# Nanobody substitutions against a Rhodobacterales GYF domain-containing protein

The target is a GYF domain-containing protein from Rhodobacterales, possibly a single domain of it.

Target sequence: MEKVWHLAVAGEVSGPFSKAALGRKVTDGSLTRETHVWTPGQDGWIRAGEVDELARLFTVLPPPPPPPA

Starting nanobody: QVQLQESGGGLVQAGGSLRLSCAASGSIASFQYVGWYRQAPGKEREFVAGISRGGELHYADSVKGRFTISRDNAKNTVYLQMNSLKPEDTAVYYCAVMMRRSSGGGPSDGDLRIYWGQGTQVTVSS

The site includes the target's strand and turn residues from H6 to F17, including acidic E12, and an aromatic group of H36, W38 and W45. Numbering is sequential along each chain and follows no antibody scheme. All structures and outcomes here are computed rather than measured. Each candidate is built on the incumbent, the best design so far, and compared with it.

## D109R/R113K/I114V

This candidate's affinity is estimated to be lower than the starting design's. In CDR3, D109 hydrogen-bonds to the target's A10 and G11 backbone and rests against A8, V9 and H36. Arginine gives this up and only grazes H36 and W45. The shorter V114 keeps target W38 but loses W45, while position 113 makes no lasting contact either way. Either loss could matter, and the starting design stays.

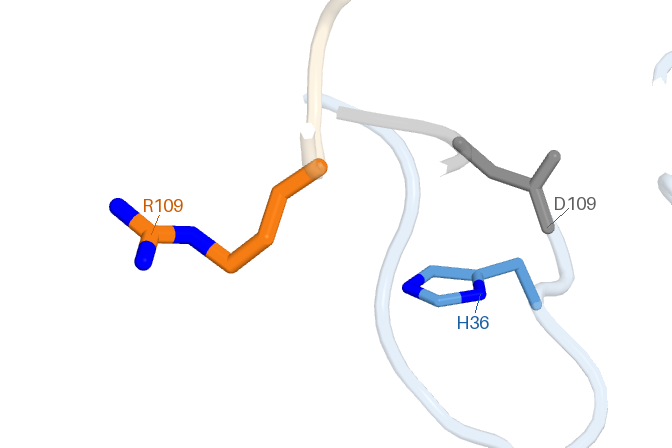
D109R near target H36, with the old binder laid onto the new pose, the old side chain gray, the new orange and the target blue. Here and below, any dashes link polar atoms that lie close in one sampled model; the description keeps to bonds found in a majority of the models.

## Y33F/R100I/I114P

Predicted affinity following Y33F/R100I/I114P turns out far lower. Beforehand, binder Y33 and R100 hydrogen-bond to the target backbone at G15 and A10 respectively, and I114 lies against both site tryptophans. The candidate cannot be placed reliably, so there are no new contacts to interpret. Proline may distort the end of CDR3, but its effect is not isolated.

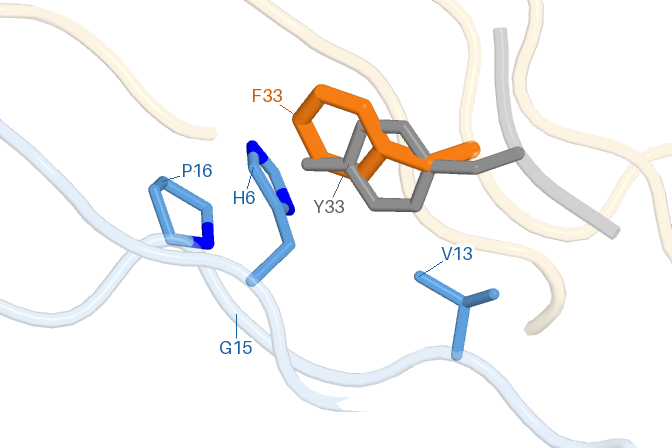
Y33F with target H6, V13, G15 and P16.

## Q32R

The computed affinity annotation for Q32R is an improvement over the incumbent. This CDR1 glutamine simply leans on target V13. Arginine keeps that contact and adds a salt bridge to target E12, so its reach and positive charge probably explain the gain. Q32R is carried forward.

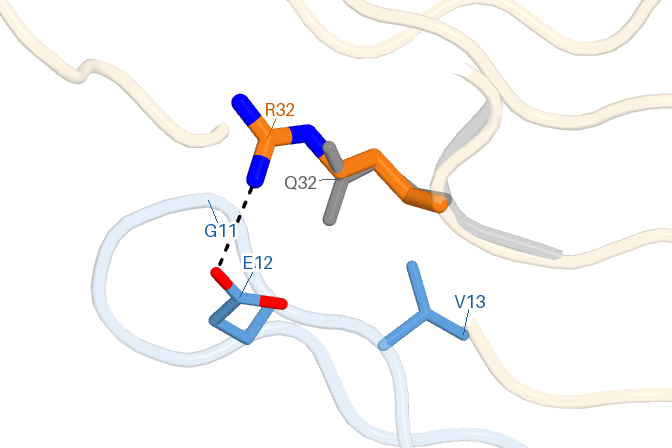
Q32R with target G11, E12 and V13.

## L112F

In the prediction, L112F seems to bind less strongly than the incumbent. The CDR3 leucine sits against target W45, and phenylalanine also reaches A8, G11 and V13. However, binder R32 loses its salt bridge, D109 loses target H36, and I114 loses W45. The larger ring appears to gain contacts at its neighbors' expense, and leucine stays.

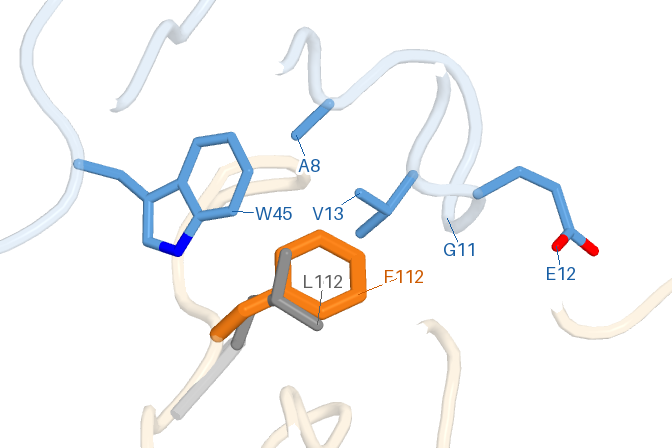
L112F with target A8, G11, E12, V13 and W45.

## D109N

Our model estimates that D109N leaves binding about unchanged. Asparagine preserves the hydrogen bonds to the target's A10 and G11 backbone and adds others to the A8 backbone and H36, without evident benefit. A compact polar shape may matter more here than negative charge. D109 is retained.

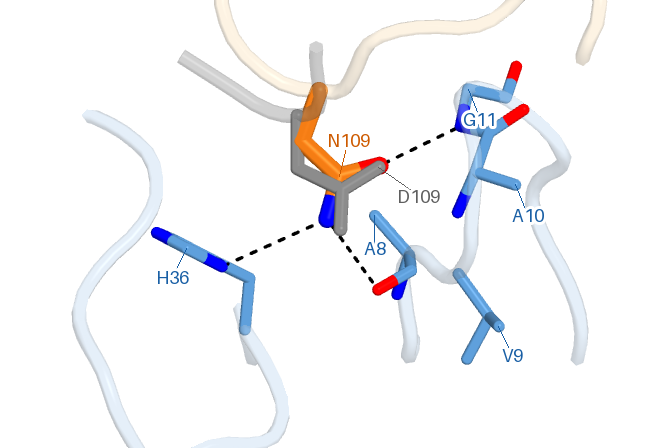
D109N with target A8, V9, A10, G11 and H36.

## H58Y

H58Y is classified as affinity-enhancing in the prediction. The CDR2 histidine contacts only target P16, whereas tyrosine lies along S14 through F17 and hydrogen-bonds to the G15 backbone. Elsewhere, binder R32 shifts from target V13 to G11, and framework R45 and F47 release target P40 and V4. The broader coverage plausibly outweighs these losses, and H58Y joins the incumbent.

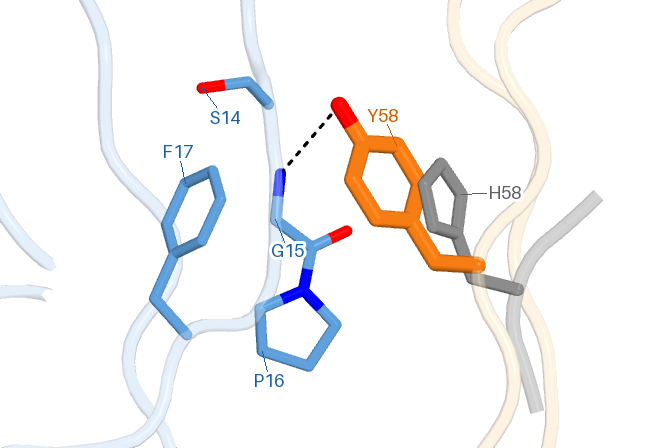
H58Y with target S14, G15, P16 and F17.

## R53I/S108H/I114Q

This candidate's affinity is estimated to be far below the incumbent's. R53I removes a CDR2 salt bridge to target E12, and S108H ends a faint CDR3 contact with H36. Q114 hydrogen-bonds to target W38 but leaves W45. Binder Y58 also loses its backbone hydrogen bond, and Y37 its contact with W38. Lost charge pairing and poorer tryptophan coverage are both plausible causes, and none of the substitutions is kept.

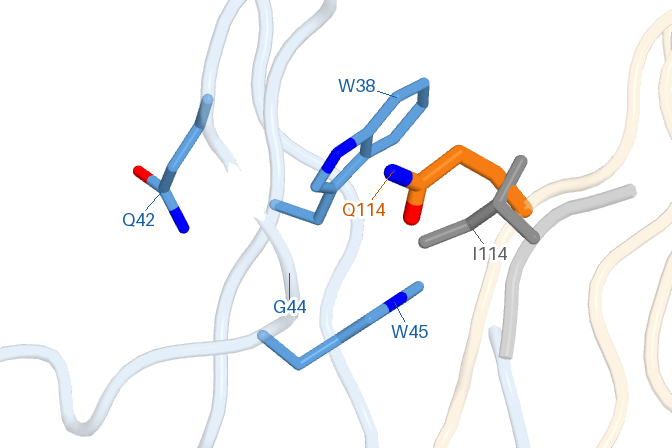
I114Q with target W38, Q42, G44 and W45.

## M98G

Modelled affinity after M98G turns out much lower. In CDR3, M98 spans target H6, V13, W38 and W45, linking both parts of the site with a flexible, nonpolar side chain. Glycine yields no trustworthy complex, probably because it empties the center of the interface. Methionine stays.

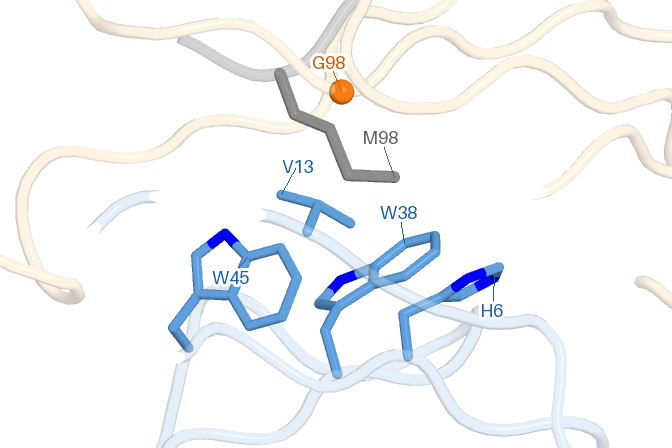
M98G with target H6, V13, W38 and W45.

## Y58F

The predicted annotation for Y58F is a steep decline from the incumbent. Phenylalanine still covers target S14, G15 and P16, but loses F17 and the hydrogen bond to G15. This suggests that an aromatic ring here benefits from the hydroxyl, although it does not show that every side chain needs that bond. Tyrosine stays.

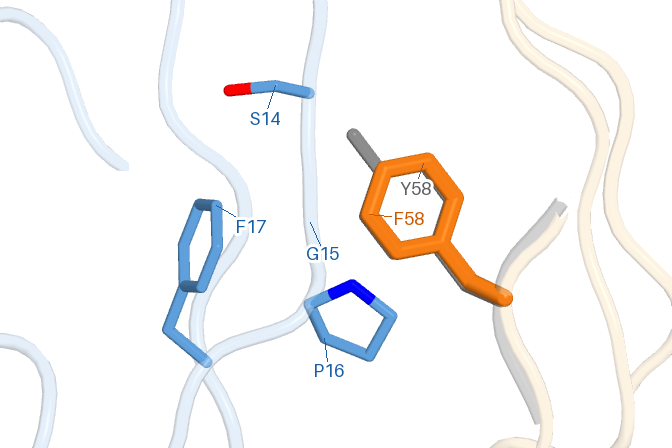
Y58F with target S14, G15, P16 and F17.

## Y33W

As modelled, Y33W seems to bind less strongly than the incumbent. At this CDR1 position, tryptophan keeps target H6 and V13 and reaches P16, but gives up G15 and its backbone hydrogen bond. Other contacts rearrange, with binder F47 leaving target H6 and Y58 leaving S14. The bulkier ring may fit less well, and it is dropped.

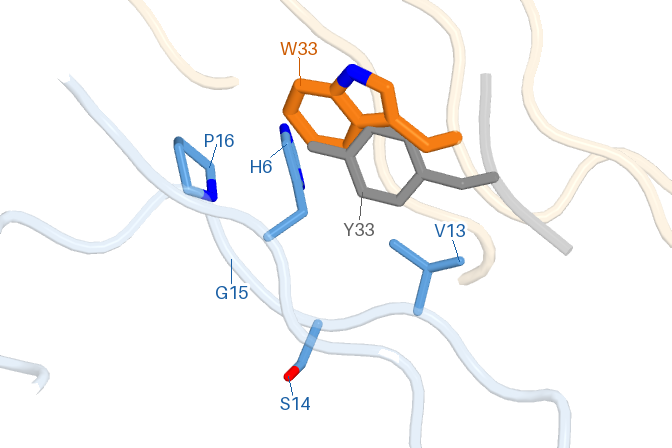
Y33W with target H6 and V13 through P16.

## Y33F/D109R/I114G

Our model estimates that Y33F/D109R/I114G greatly diminishes binding. No dependable pose emerges. The substitutions remove the Y33 hydroxyl, put a long cation where D109 fits the target's A10–G11 turn, and strip away the side chain covering target W38 and W45. This candidate cannot separate those effects, and it is set aside.

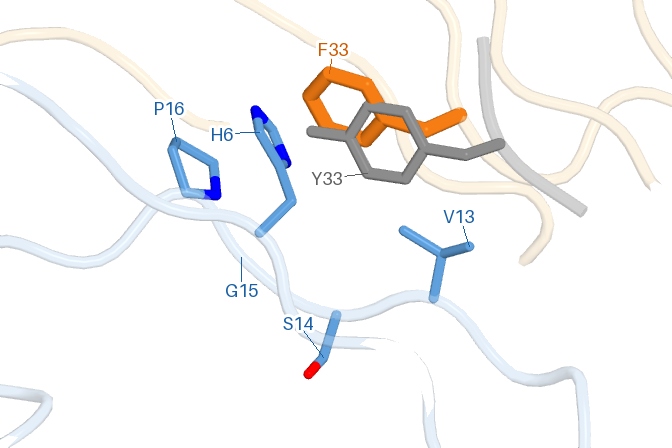
Y33F, from the combined candidate, with target H6 and V13 through P16.

## Y33F

Alone, Y33F is classified as affinity-neutral by the computation. The ring remains on target H6 and V13, while the G15 contact and hydrogen bond disappear and binder D109 eases off V9 and A10. The hydroxyl therefore looks dispensable, which points toward the accompanying substitutions, or their combination, in the earlier Y33F candidates. The incumbent keeps Y33.

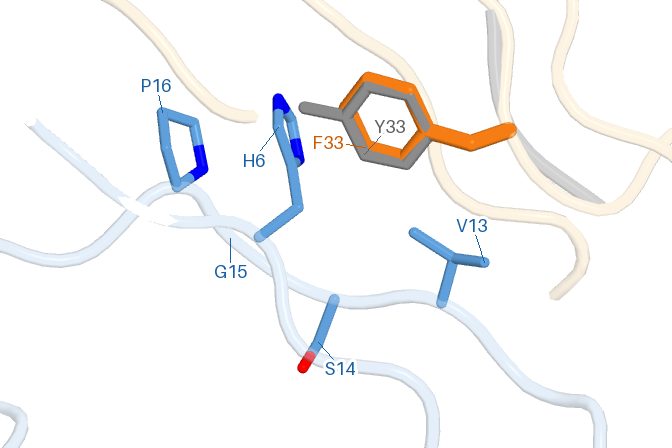
Y33F with target H6 and V13 through P16.

## V34I/S52P/G54R

This candidate's affinity is estimated to be higher than the incumbent's. The contacts do not explain why. Position 34 in CDR1 stays off the target, position 52 in CDR2 still only brushes V13, and the new R54 just reaches E12. Binder R32, M98 and D109 even lose some packing. Proline might stiffen the loop, or arginine might attract E12 from a distance, but neither is tested alone. All three substitutions are carried forward.

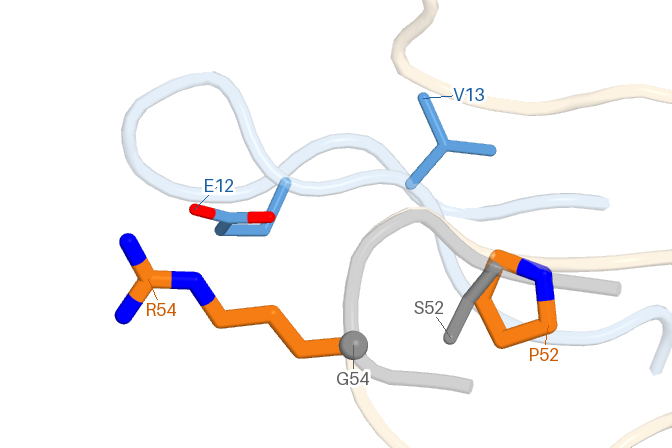
S52P and G54R with target E12 and V13.

## Y58D/L112T/I114V

Predicted affinity following Y58D/L112T/I114V turns out far lower. Aspartate touches only target P16, abandoning tyrosine's contacts with S14, G15 and F17, and binder Y33 also loses its hydrogen bond to G15. T112 gains a backbone hydrogen bond to target W45, and V114 meets both tryptophans. A charge against this uncharged stretch may be costly, though Y58D is not isolated. The incumbent stands.

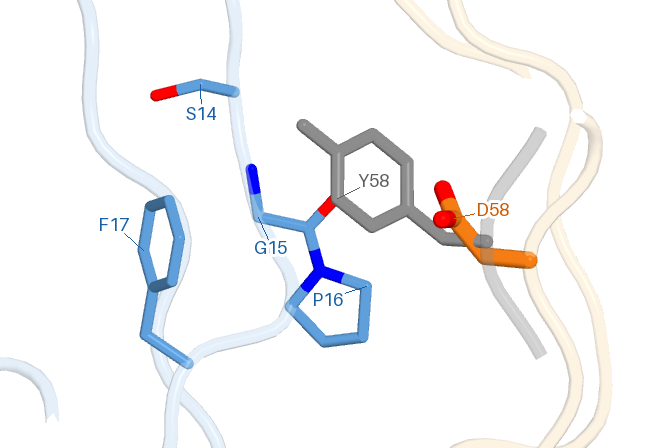
Y58D with target S14, G15, P16 and F17.

## Y58V

The computed annotation for Y58V is no real departure from the incumbent. Valine merely skims target G15 and P16, losing tyrosine's packing and hydrogen bond. The contacts cannot explain why this is tolerated when phenylalanine is not, although the binder now also carries V34I/S52P/G54R. The hydrogen bond is evidently not always required. Y58 stays.

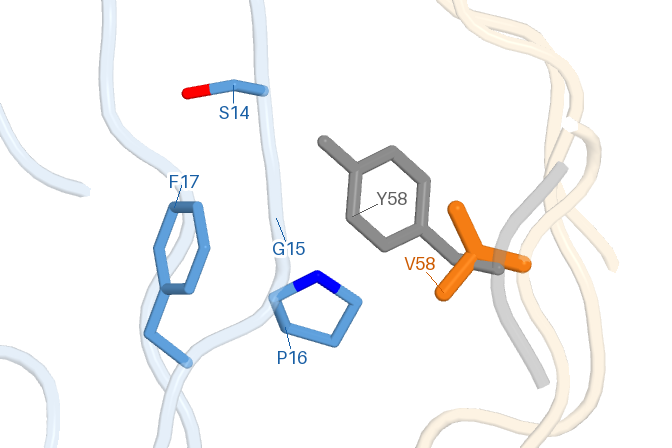
Y58V with target S14, G15, P16 and F17.

## Y33Q

In the model, Y33Q seems to bind far less strongly than the incumbent. Glutamine retains target V13 and the G15 hydrogen bond, but trades packing on H6 for a hydrogen bond to it. Binder Y58 also loses target S14. Polar contacts apparently cannot replace the flat ring against H6, and tyrosine stays.

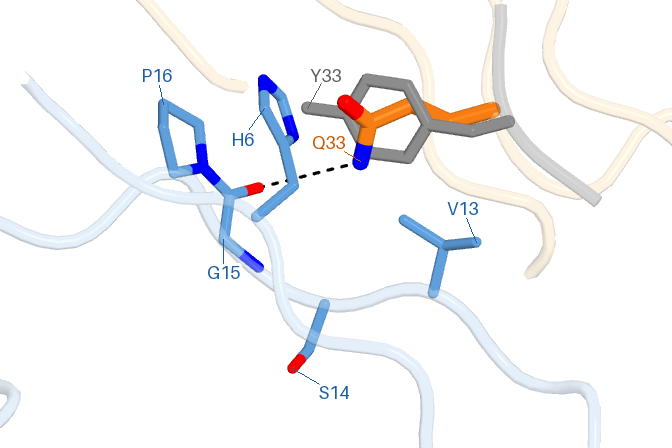
Y33Q with target H6 and V13 through P16.

## Y33L

Our model estimates that Y33L sharply diminishes binding. Leucine holds target V13 but loses H6 and the G15 hydrogen bond. Since phenylalanine manages without that bond, H6 is the likelier cause. The series suggests that binder position 33 needs an aromatic ring smaller than tryptophan's, and Y33 remains.

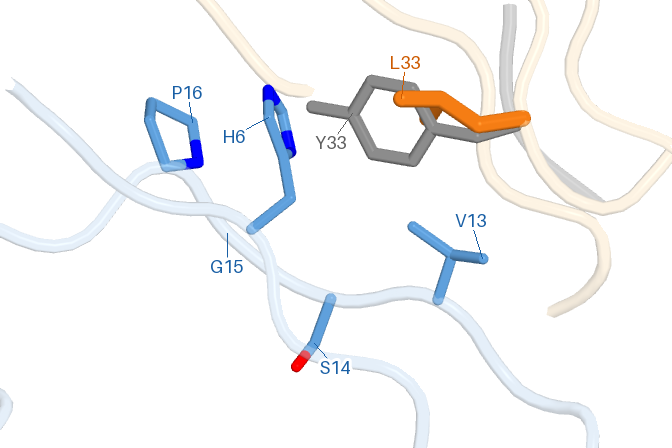
Y33L with target H6 and V13 through P16.

## R100I

R100I is classified as affinity-neutral in the prediction. By now this CDR3 arginine has only a glancing contact with target G11, as does isoleucine. Binder R32 gains packing on G11 and L112 on V13, without net benefit. The position appears peripheral in this design, and R100 is kept.

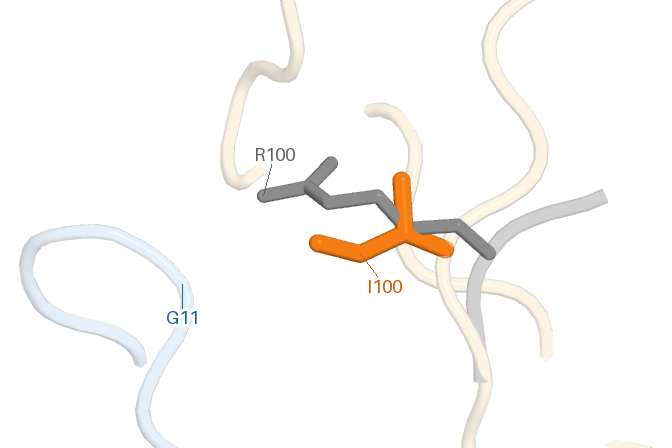
R100I with target G11.

## Q32R/V34I/S52P/G54R/H58Y

The best design carries these five substitutions. It is predicted to bind far better than the start, with a confidently modelled interface.

Final sequence: QVQLQESGGGLVQAGGSLRLSCAASGSIASFRYIGWYRQAPGKEREFVAGIPRRGELYYADSVKGRFTISRDNAKNTVYLQMNSLKPEDTAVYYCAVMMRRSSGGGPSDGDLRIYWGQGTQVTVSS

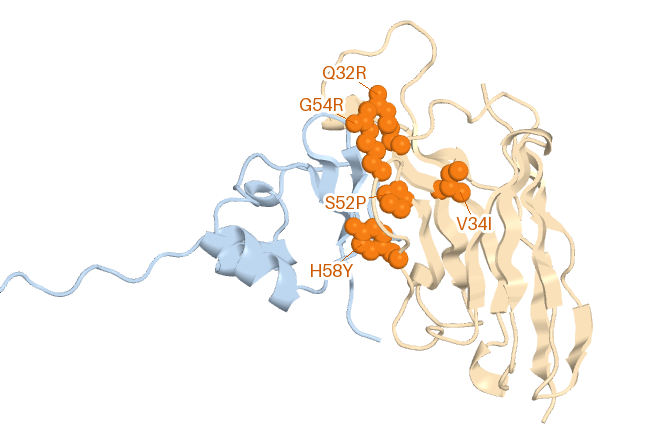
The whole final complex, with the target pale blue, the binder pale orange and side chains that differ from the start as orange spheres.

## What this target wants from a binder

The predictions favor a nonpolar center over target H6, W38 and W45. It is built around binder M98, with aliphatic L112 and I114 and the untested framework aromatics Y37, F47 and W116. Binder position 33 does best with tyrosine or phenylalanine against target H6 and V13.

Around that center, they favor aspartate or asparagine at 109 for the target's A10–G11 backbone, and tyrosine at 58 along S14–F17, though valine is tolerated in the final background. Positive charge near target E12 also appears useful. In the final complex, binder R53 holds that salt bridge while R32 hydrogen-bonds to the G11 backbone.

The predictions disfavor glycine at 98, phenylalanine at 58 or 112, and glutamine, leucine or tryptophan at 33. Arginine at 109, aspartate at 58, and replacements of R53 or I114 also merit caution, although they appear only in combinations.